Editing a nanobody against an unannotated Actinomycetes protein

The target, an unannotated protein from an Actinomycetes bacterium, possibly a single domain of it: MELEGTATVEQLIARYAHAIDDRRFDDAGRLFATDARLVVGRHTFDGRDAIVATMLAAAASSEPGKHICTNIDAEVDGMHATVASDFVMIASNRTVSSAGRYLDQLICTNGRWQFQQRQIVVTIK

The starting binder, a nanobody (VHH): QVQLVESGGGSVQAGGSLRLSCAASGVTFSIRYTGWFRQAPGKQREFVAAISVSSLSAYYADSVKGRFTITRDNAKNTMYLQMDSLKPEDTAVYYCNARMNPLLSKKLNYWGQGTQVTVSS

The target site is mostly helical. One stretch, Asp21 to Asp26, is rich in charge and includes the loop residues Arg23 and Arg24. Another, Asp49 to Ser61, offers Val52, Leu56 and several alanines, then leads into a loop carrying Glu63 and Pro64. Numbering is sequential along each chain, without an antibody scheme.

Nothing here is measured: all structures and binding effects are computed predictions. Each design edits the reference, the best binder so far, which is initially the starting sequence.

1. Should Tyr33Lys/Tyr59Asp/Arg99Pro be avoided? Prediction: yes, binding drops sharply, and no reliable bound pose emerges. In the reference, CDR1's Tyr33 lies against target Phe25, Asp26 and Leu56, and CDR2's Tyr59 covers target Asp26, Val52, Ala53 and Leu56. CDR3's Arg99 hydrogen-bonds to the backbone of that same leucine. All three edits disturb one patch, so the blame cannot be divided.

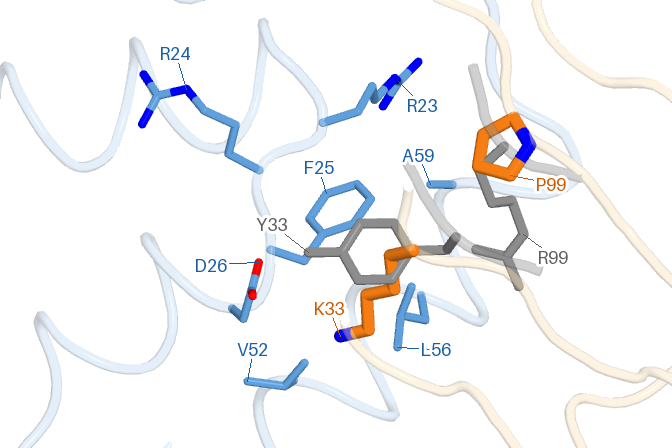
Tyr33Lys and Arg99Pro, overlaid on the reference pose near target Phe25, Asp26 and Leu56, with old side chains gray, new ones orange and target residues blue. Here and below, any dashes link polar atoms that lie close in one sampled model; the text goes by what most predictions agree on, which may be fewer bonds.

2. What is the expected affinity change for Arg32Asn/Tyr33Arg/Asn109Trp? Prediction: a large decrease, with no dependable pose. The original residues all hydrogen-bond to target backbone: Arg32 in CDR1 to Asp22, Tyr33 to Phe25 and Asp26, and Asn109 in CDR3 to Ala59 and Ala60. Changing them together may loosen both sides of the interface.

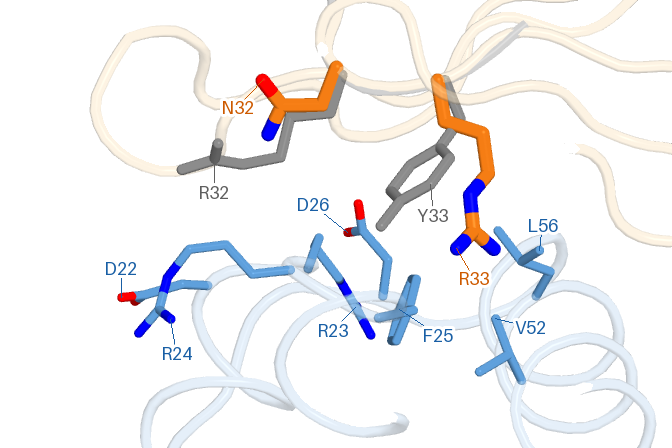
Tyr33Arg and Arg32Asn, overlaid on the reference pose near target Asp22 to Asp26.

3. Rate Tyr33Val: helps, hurts, or neutral? Prediction: it hurts badly, leaving the pose uncertain. Here Tyr33 is tested alone. Valine is hydrophobic, but it lacks the reach, ring and hydroxyl with which tyrosine packs against target Phe25 and Leu56 and hydrogen-bonds to Asp26. Hydrophobicity alone appears insufficient.

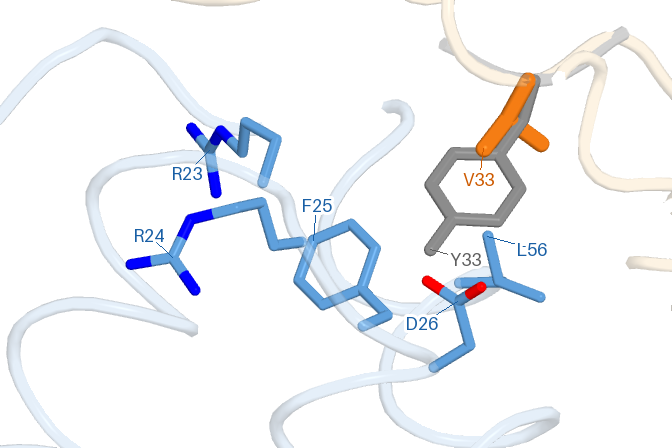
Tyr33Val, overlaid on the reference pose near target Phe25, Asp26 and Leu56.

4. Where does Pro102His/Leu108Thr/Asn109Gln land relative to the reference? Prediction: on par, so the reference stays. In CDR3, His102 gives up proline's contact with target Arg23 but reaches Pro64 and hydrogen-bonds to the Asp21 backbone. Thr108 keeps target Pro64 and loses Glu63, while Gln109 keeps the backbone bond to Ala60 but not Ala59. Target Asp26 also swaps a hydrogen bond from binder Tyr33 for one from Ser52. Gains and losses seem to cancel.

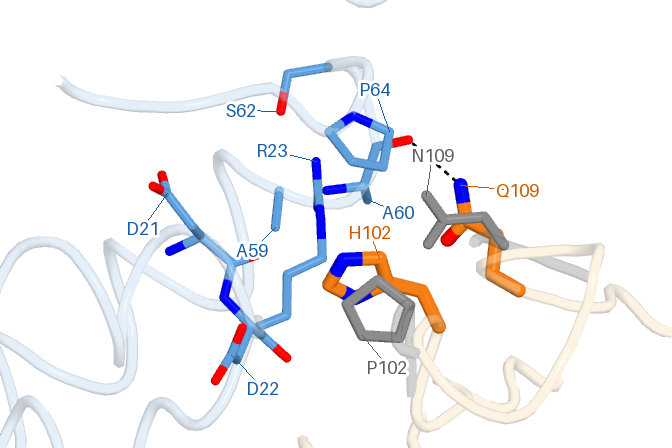
Pro102His and Asn109Gln with target Asp21, Asp22, Ala60 and Pro64.

5. Is Ser52Thr/Tyr59Asp/Asn109Gly likely to harm binding? Prediction: yes, severely, and the model settles on no clear pose. Ser52, in CDR2, only grazes target Asp26. Asp59 would replace a ring covering target Val52 and Leu56 with a negative charge near Asp26, and Gly109 has no side chain to offer Ala60. Any of these could contribute.

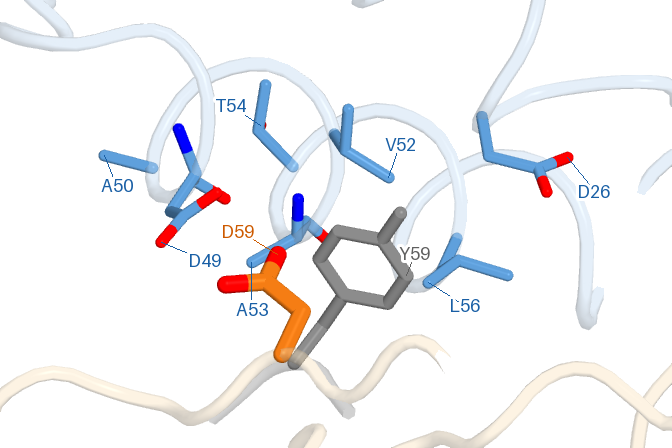
Tyr59Asp, overlaid on the reference pose near target Asp26, Asp49, Val52 and Leu56.

6. Should Tyr59Arg be avoided? Prediction: yes, binding falls steeply, with no trustworthy pose. A positive charge might seem suited to target Asp26, but tyrosine also covers Val52, Ala53 and Leu56. A flexible, charged chain is probably a poor cover for that nonpolar surface.

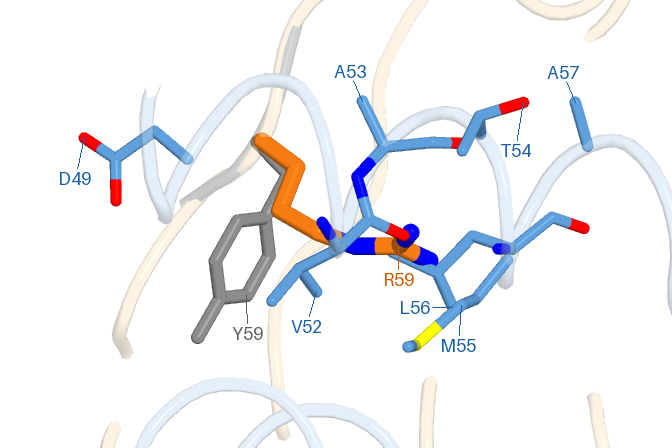
Tyr59Arg, overlaid on the reference pose near target Asp49, Val52, Ala53 and Leu56.

7. What is the expected affinity change for Phe29Ser/Ser30Gly/Leu103Arg? Prediction: an increase, and all three edits enter the reference. CDR1 positions 29 and 30 make no lasting target contact before or after. In CDR3, Arg103 just reaches target Asp22, where leucine made no steady contact. Charge attraction may help, but so faint a contact does not explain the gain, and no edit is isolated.

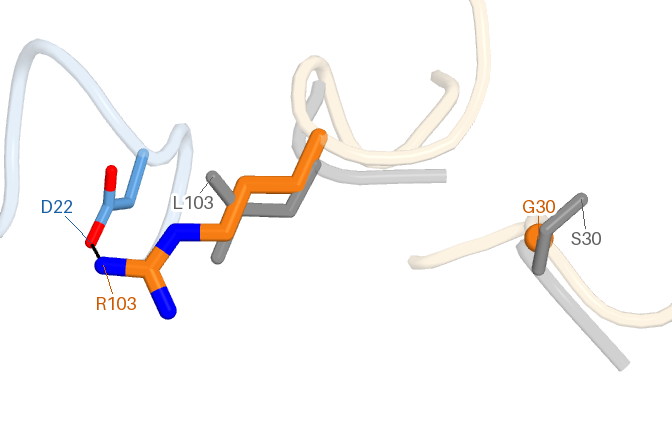
Leu103Arg and Ser30Gly with target Asp22.

8. Rate Tyr33Lys/Ser57Asp/Asn109Ile: helps, hurts, or neutral? Prediction: it hurts greatly, and no convincing pose forms. Tyr33 again loses its ring. Asp57 puts a negative charge where CDR2's serine brushes target Asp26, and isoleucine lacks the amide that suits the target backbone at Ala59 and Ala60. Given design 3, losing Tyr33 could be enough.

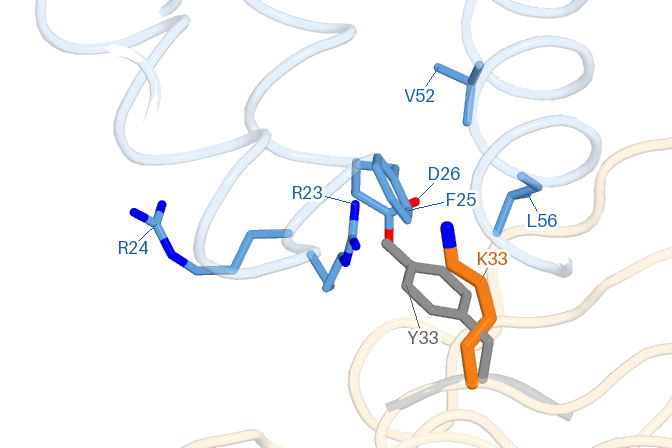
Tyr33Lys, overlaid on the reference pose near target Phe25, Asp26 and Leu56.

9. Where does Ser52Thr land relative to the reference? Prediction: below it. Both residues only skim target Asp26, but their neighbors change. Binder Tyr33 stops packing against that aspartate, and Ser55 and Tyr59 lose their hydrogen bonds to it. The extra methyl group may disturb a closely fitted cluster.

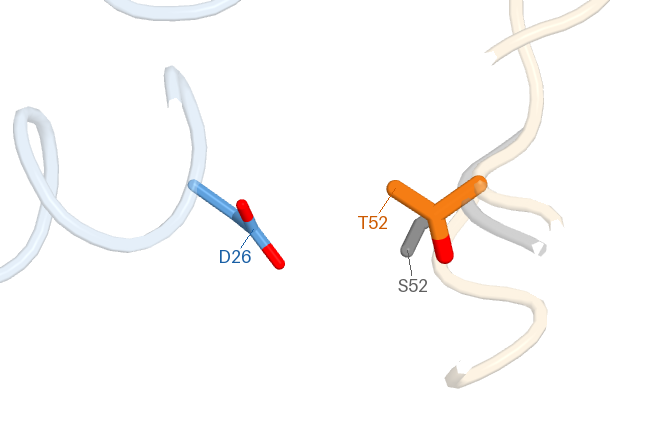
Ser52Thr with target Asp26.

10. Is Arg32Lys/Ser52Phe/Tyr59Thr likely to harm binding? Prediction: yes, very much, with the pose unresolved. Lysine keeps the charge at 32 but may not reproduce arginine's bond to the target Asp22 backbone. Phenylalanine adds bulk beside target Asp26, and threonine is probably too short to cover Val52 and Leu56. Their separate effects are unknown.

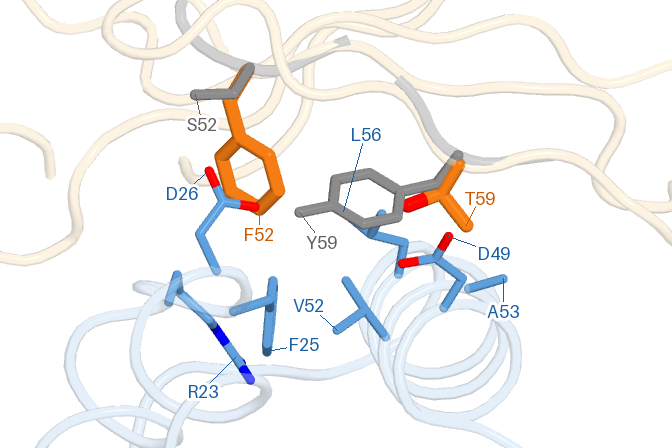
Tyr59Thr and Ser52Phe, overlaid on the reference pose near target Asp26, Val52 and Leu56.

11. Should Arg99Ser be avoided? Prediction: no, it boosts binding, and Ser99 joins the reference. Arginine packs against target Leu56 and hydrogen-bonds to its backbone. Serine gives that up and hydrogen-bonds to target Arg23, which binder Leu108 now packs against too. A plausible reading is that removing a long, positive side chain makes the binder more accommodating to the target's own arginine.

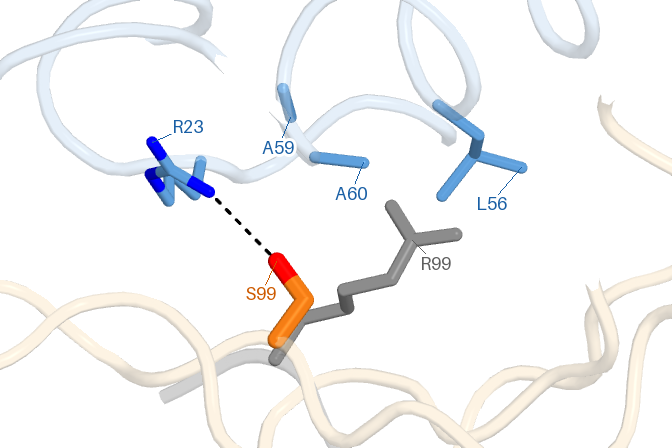
Arg99Ser with target Arg23, Leu56, Ala59 and Ala60.

12. What is the expected affinity change for Gly30Ser/Ser99Ile/Arg103Leu? Prediction: none to speak of, so the reference stands. Position 30 remains out of steady contact. Ile99 packs against target Arg23 instead of hydrogen-bonding, and the binder's Leu108 backbone gains a bond to that arginine. Leu103 forfeits the salt bridge that Arg103 now makes with target Asp22. Neither that bridge nor the serine hydroxyl seems indispensable, though the edits may offset one another.

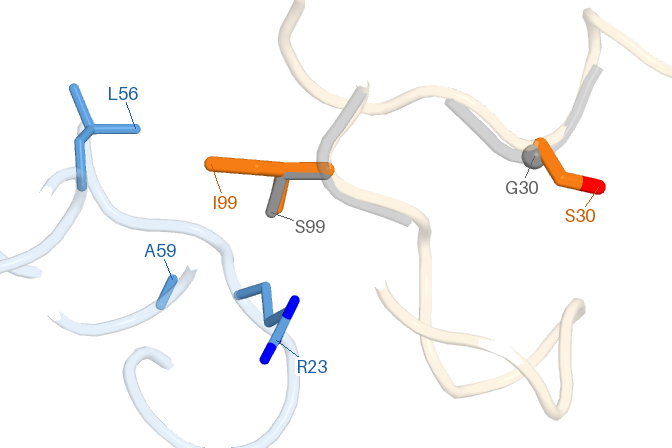
Ser99Ile and Gly30Ser with target Arg23, Leu56 and Ala59.

13. Rate Met100Leu: helps, hurts, or neutral? Prediction: neutral, and it is not carried forward. Both side chains at this CDR3 position only brush target Arg23, so exchanging one medium-sized hydrophobic residue for another probably changes little.

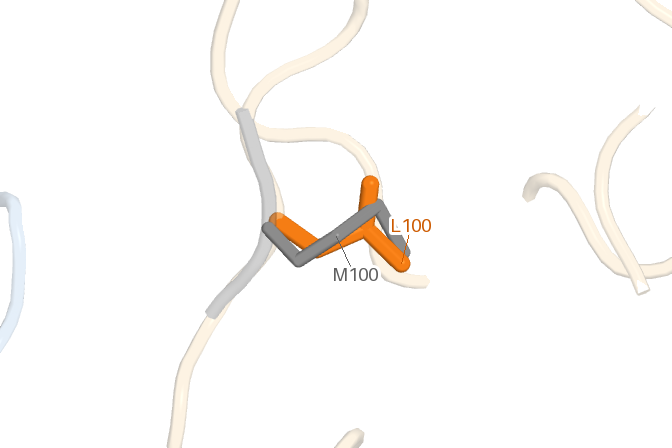
Met100Leu, with no target residue near enough to be drawn.

14. Where does Tyr59Lys land relative to the reference? Prediction: far below it. Lysine forms salt bridges with target Asp26 and Asp49 and still touches Val52 and Leu56, which sounds attractive. But the ring is gone, and binder Tyr33 loses its packing and side-chain hydrogen bond with Asp26. As with arginine, charge appears unable to replace tyrosine's shape.

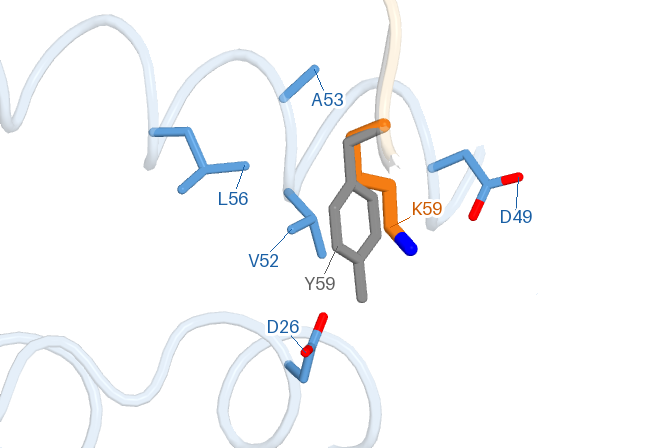
Tyr59Lys with target Asp26, Asp49, Val52 and Leu56.

15. Is Ala50Pro likely to harm binding? Prediction: yes, greatly. Both residues at this CDR2 position contact target Leu56, but with proline the framework's Phe47 loses its own contact with that leucine. Proline restricts the backbone and removes an amide hydrogen, so it may distort the strand supporting this hydrophobic patch.

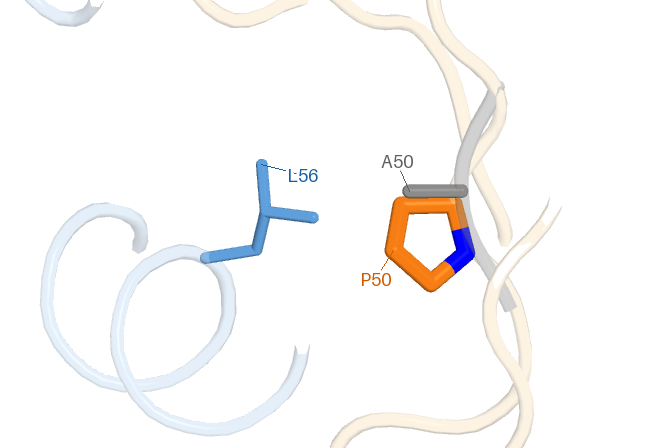
Ala50Pro with target Leu56.

16. Should Ser52Gly/Tyr59Gly/Asn109Glu be avoided? Prediction: yes, binding drops heavily, and no credible pose is found. The glycines strip away side chains facing target Asp26, Val52 and Leu56. Glutamate, unlike asparagine, cannot ordinarily donate side-chain hydrogen bonds to the backbone of target Ala59 and Ala60. Losing Tyr59 might account for the result alone.

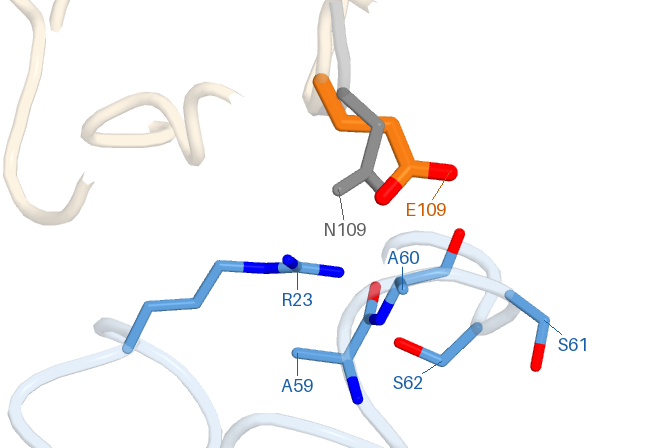
Asn109Glu, overlaid on the reference pose near target Ala59, Ala60 and Ser61.

17. What is the expected affinity change for Leu108Pro? Prediction: essentially none, so leucine stays. Proline still rests against target Pro64, and a hydrogen bond from its backbone to target Arg23 replaces leucine's packing there. This loop position seems to accept proline far more readily than position 50 does.

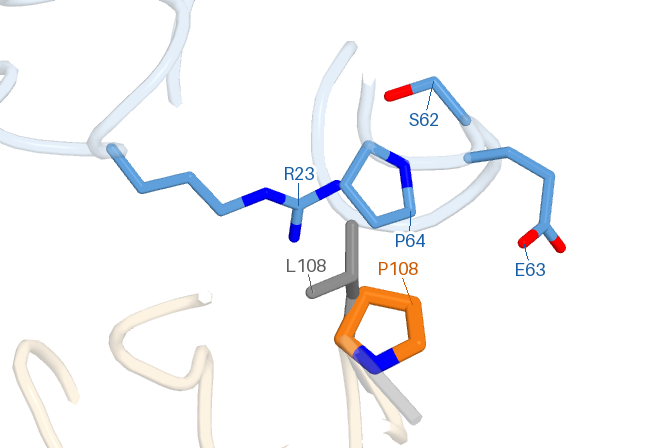
Leu108Pro with target Arg23, Glu63 and Pro64.

18. Rate Arg32Glu/Ser52Gln/Asn101Pro: helps, hurts, or neutral? Prediction: it hurts a great deal. Glu32 removes the like-charge pairing with target Arg24, but loses the bond to the Asp22 backbone and the close packing against Arg23 and Arg24. Gln52 gains packing and a hydrogen bond with target Asp26. CDR3's Pro101, like asparagine, merely grazes target Asp22, and binder Ser99 loses its bond to Arg23. The lost contacts may outweigh the better charge match, though no edit is tested alone.

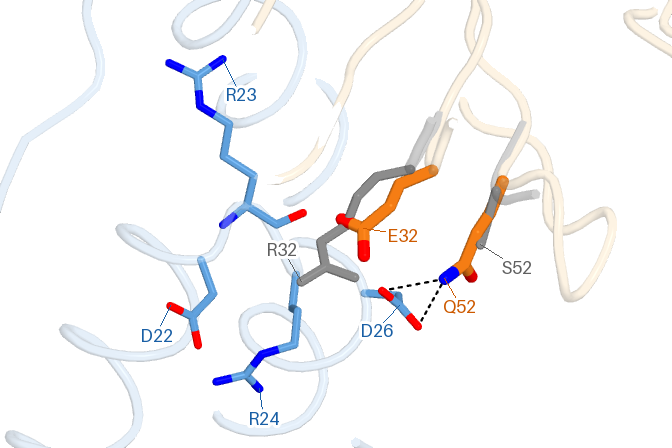
Arg32Glu and Ser52Gln with target Asp22, Arg23, Arg24 and Asp26.

The best design overall is design 11, carrying Phe29Ser/Ser30Gly/Arg99Ser/Leu103Arg. It is predicted to bind far better than the start, with a confidently modelled interface.

Its sequence: QVQLVESGGGSVQAGGSLRLSCAASGVTSGIRYTGWFRQAPGKQREFVAAISVSSLSAYYADSVKGRFTITRDNAKNTMYLQMDSLKPEDTAVYYCNASMNPRLSKKLNYWGQGTQVTVSS

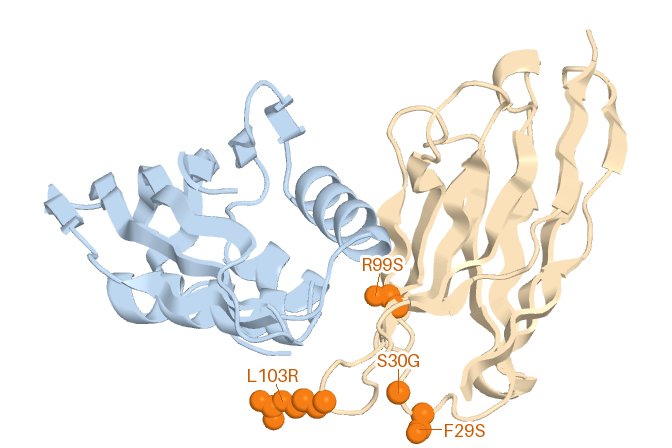
The final complex, with the target pale blue, the binder pale orange and side chains that differ from the start as orange spheres.

What does this target want from a binder? The predictions favor tyrosines at binder positions 33 and 59, which pack around target Leu56 and hydrogen-bond to Asp26. Every design replacing either fares far worse, even with new salt bridges. Binder Phe37, Phe47, Ala50 and Trp111 complete the nonpolar cover from target Ala53 to Ala60, although only Ala50 is tested.

Facing target Arg23, the predictions favor an uncharged residue at binder position 99, with serine the best supported. They lean toward keeping Arg32 and an amide at 109 for bonds to the target backbone, and Arg103 beside target Asp22, but that evidence comes from combined edits. Binder positions 100 and 108, and perhaps 102, tolerate the changes tried. The predictions argue against proline at 50, against even the small step from serine to threonine at 52, and against trading either tyrosine for a charge.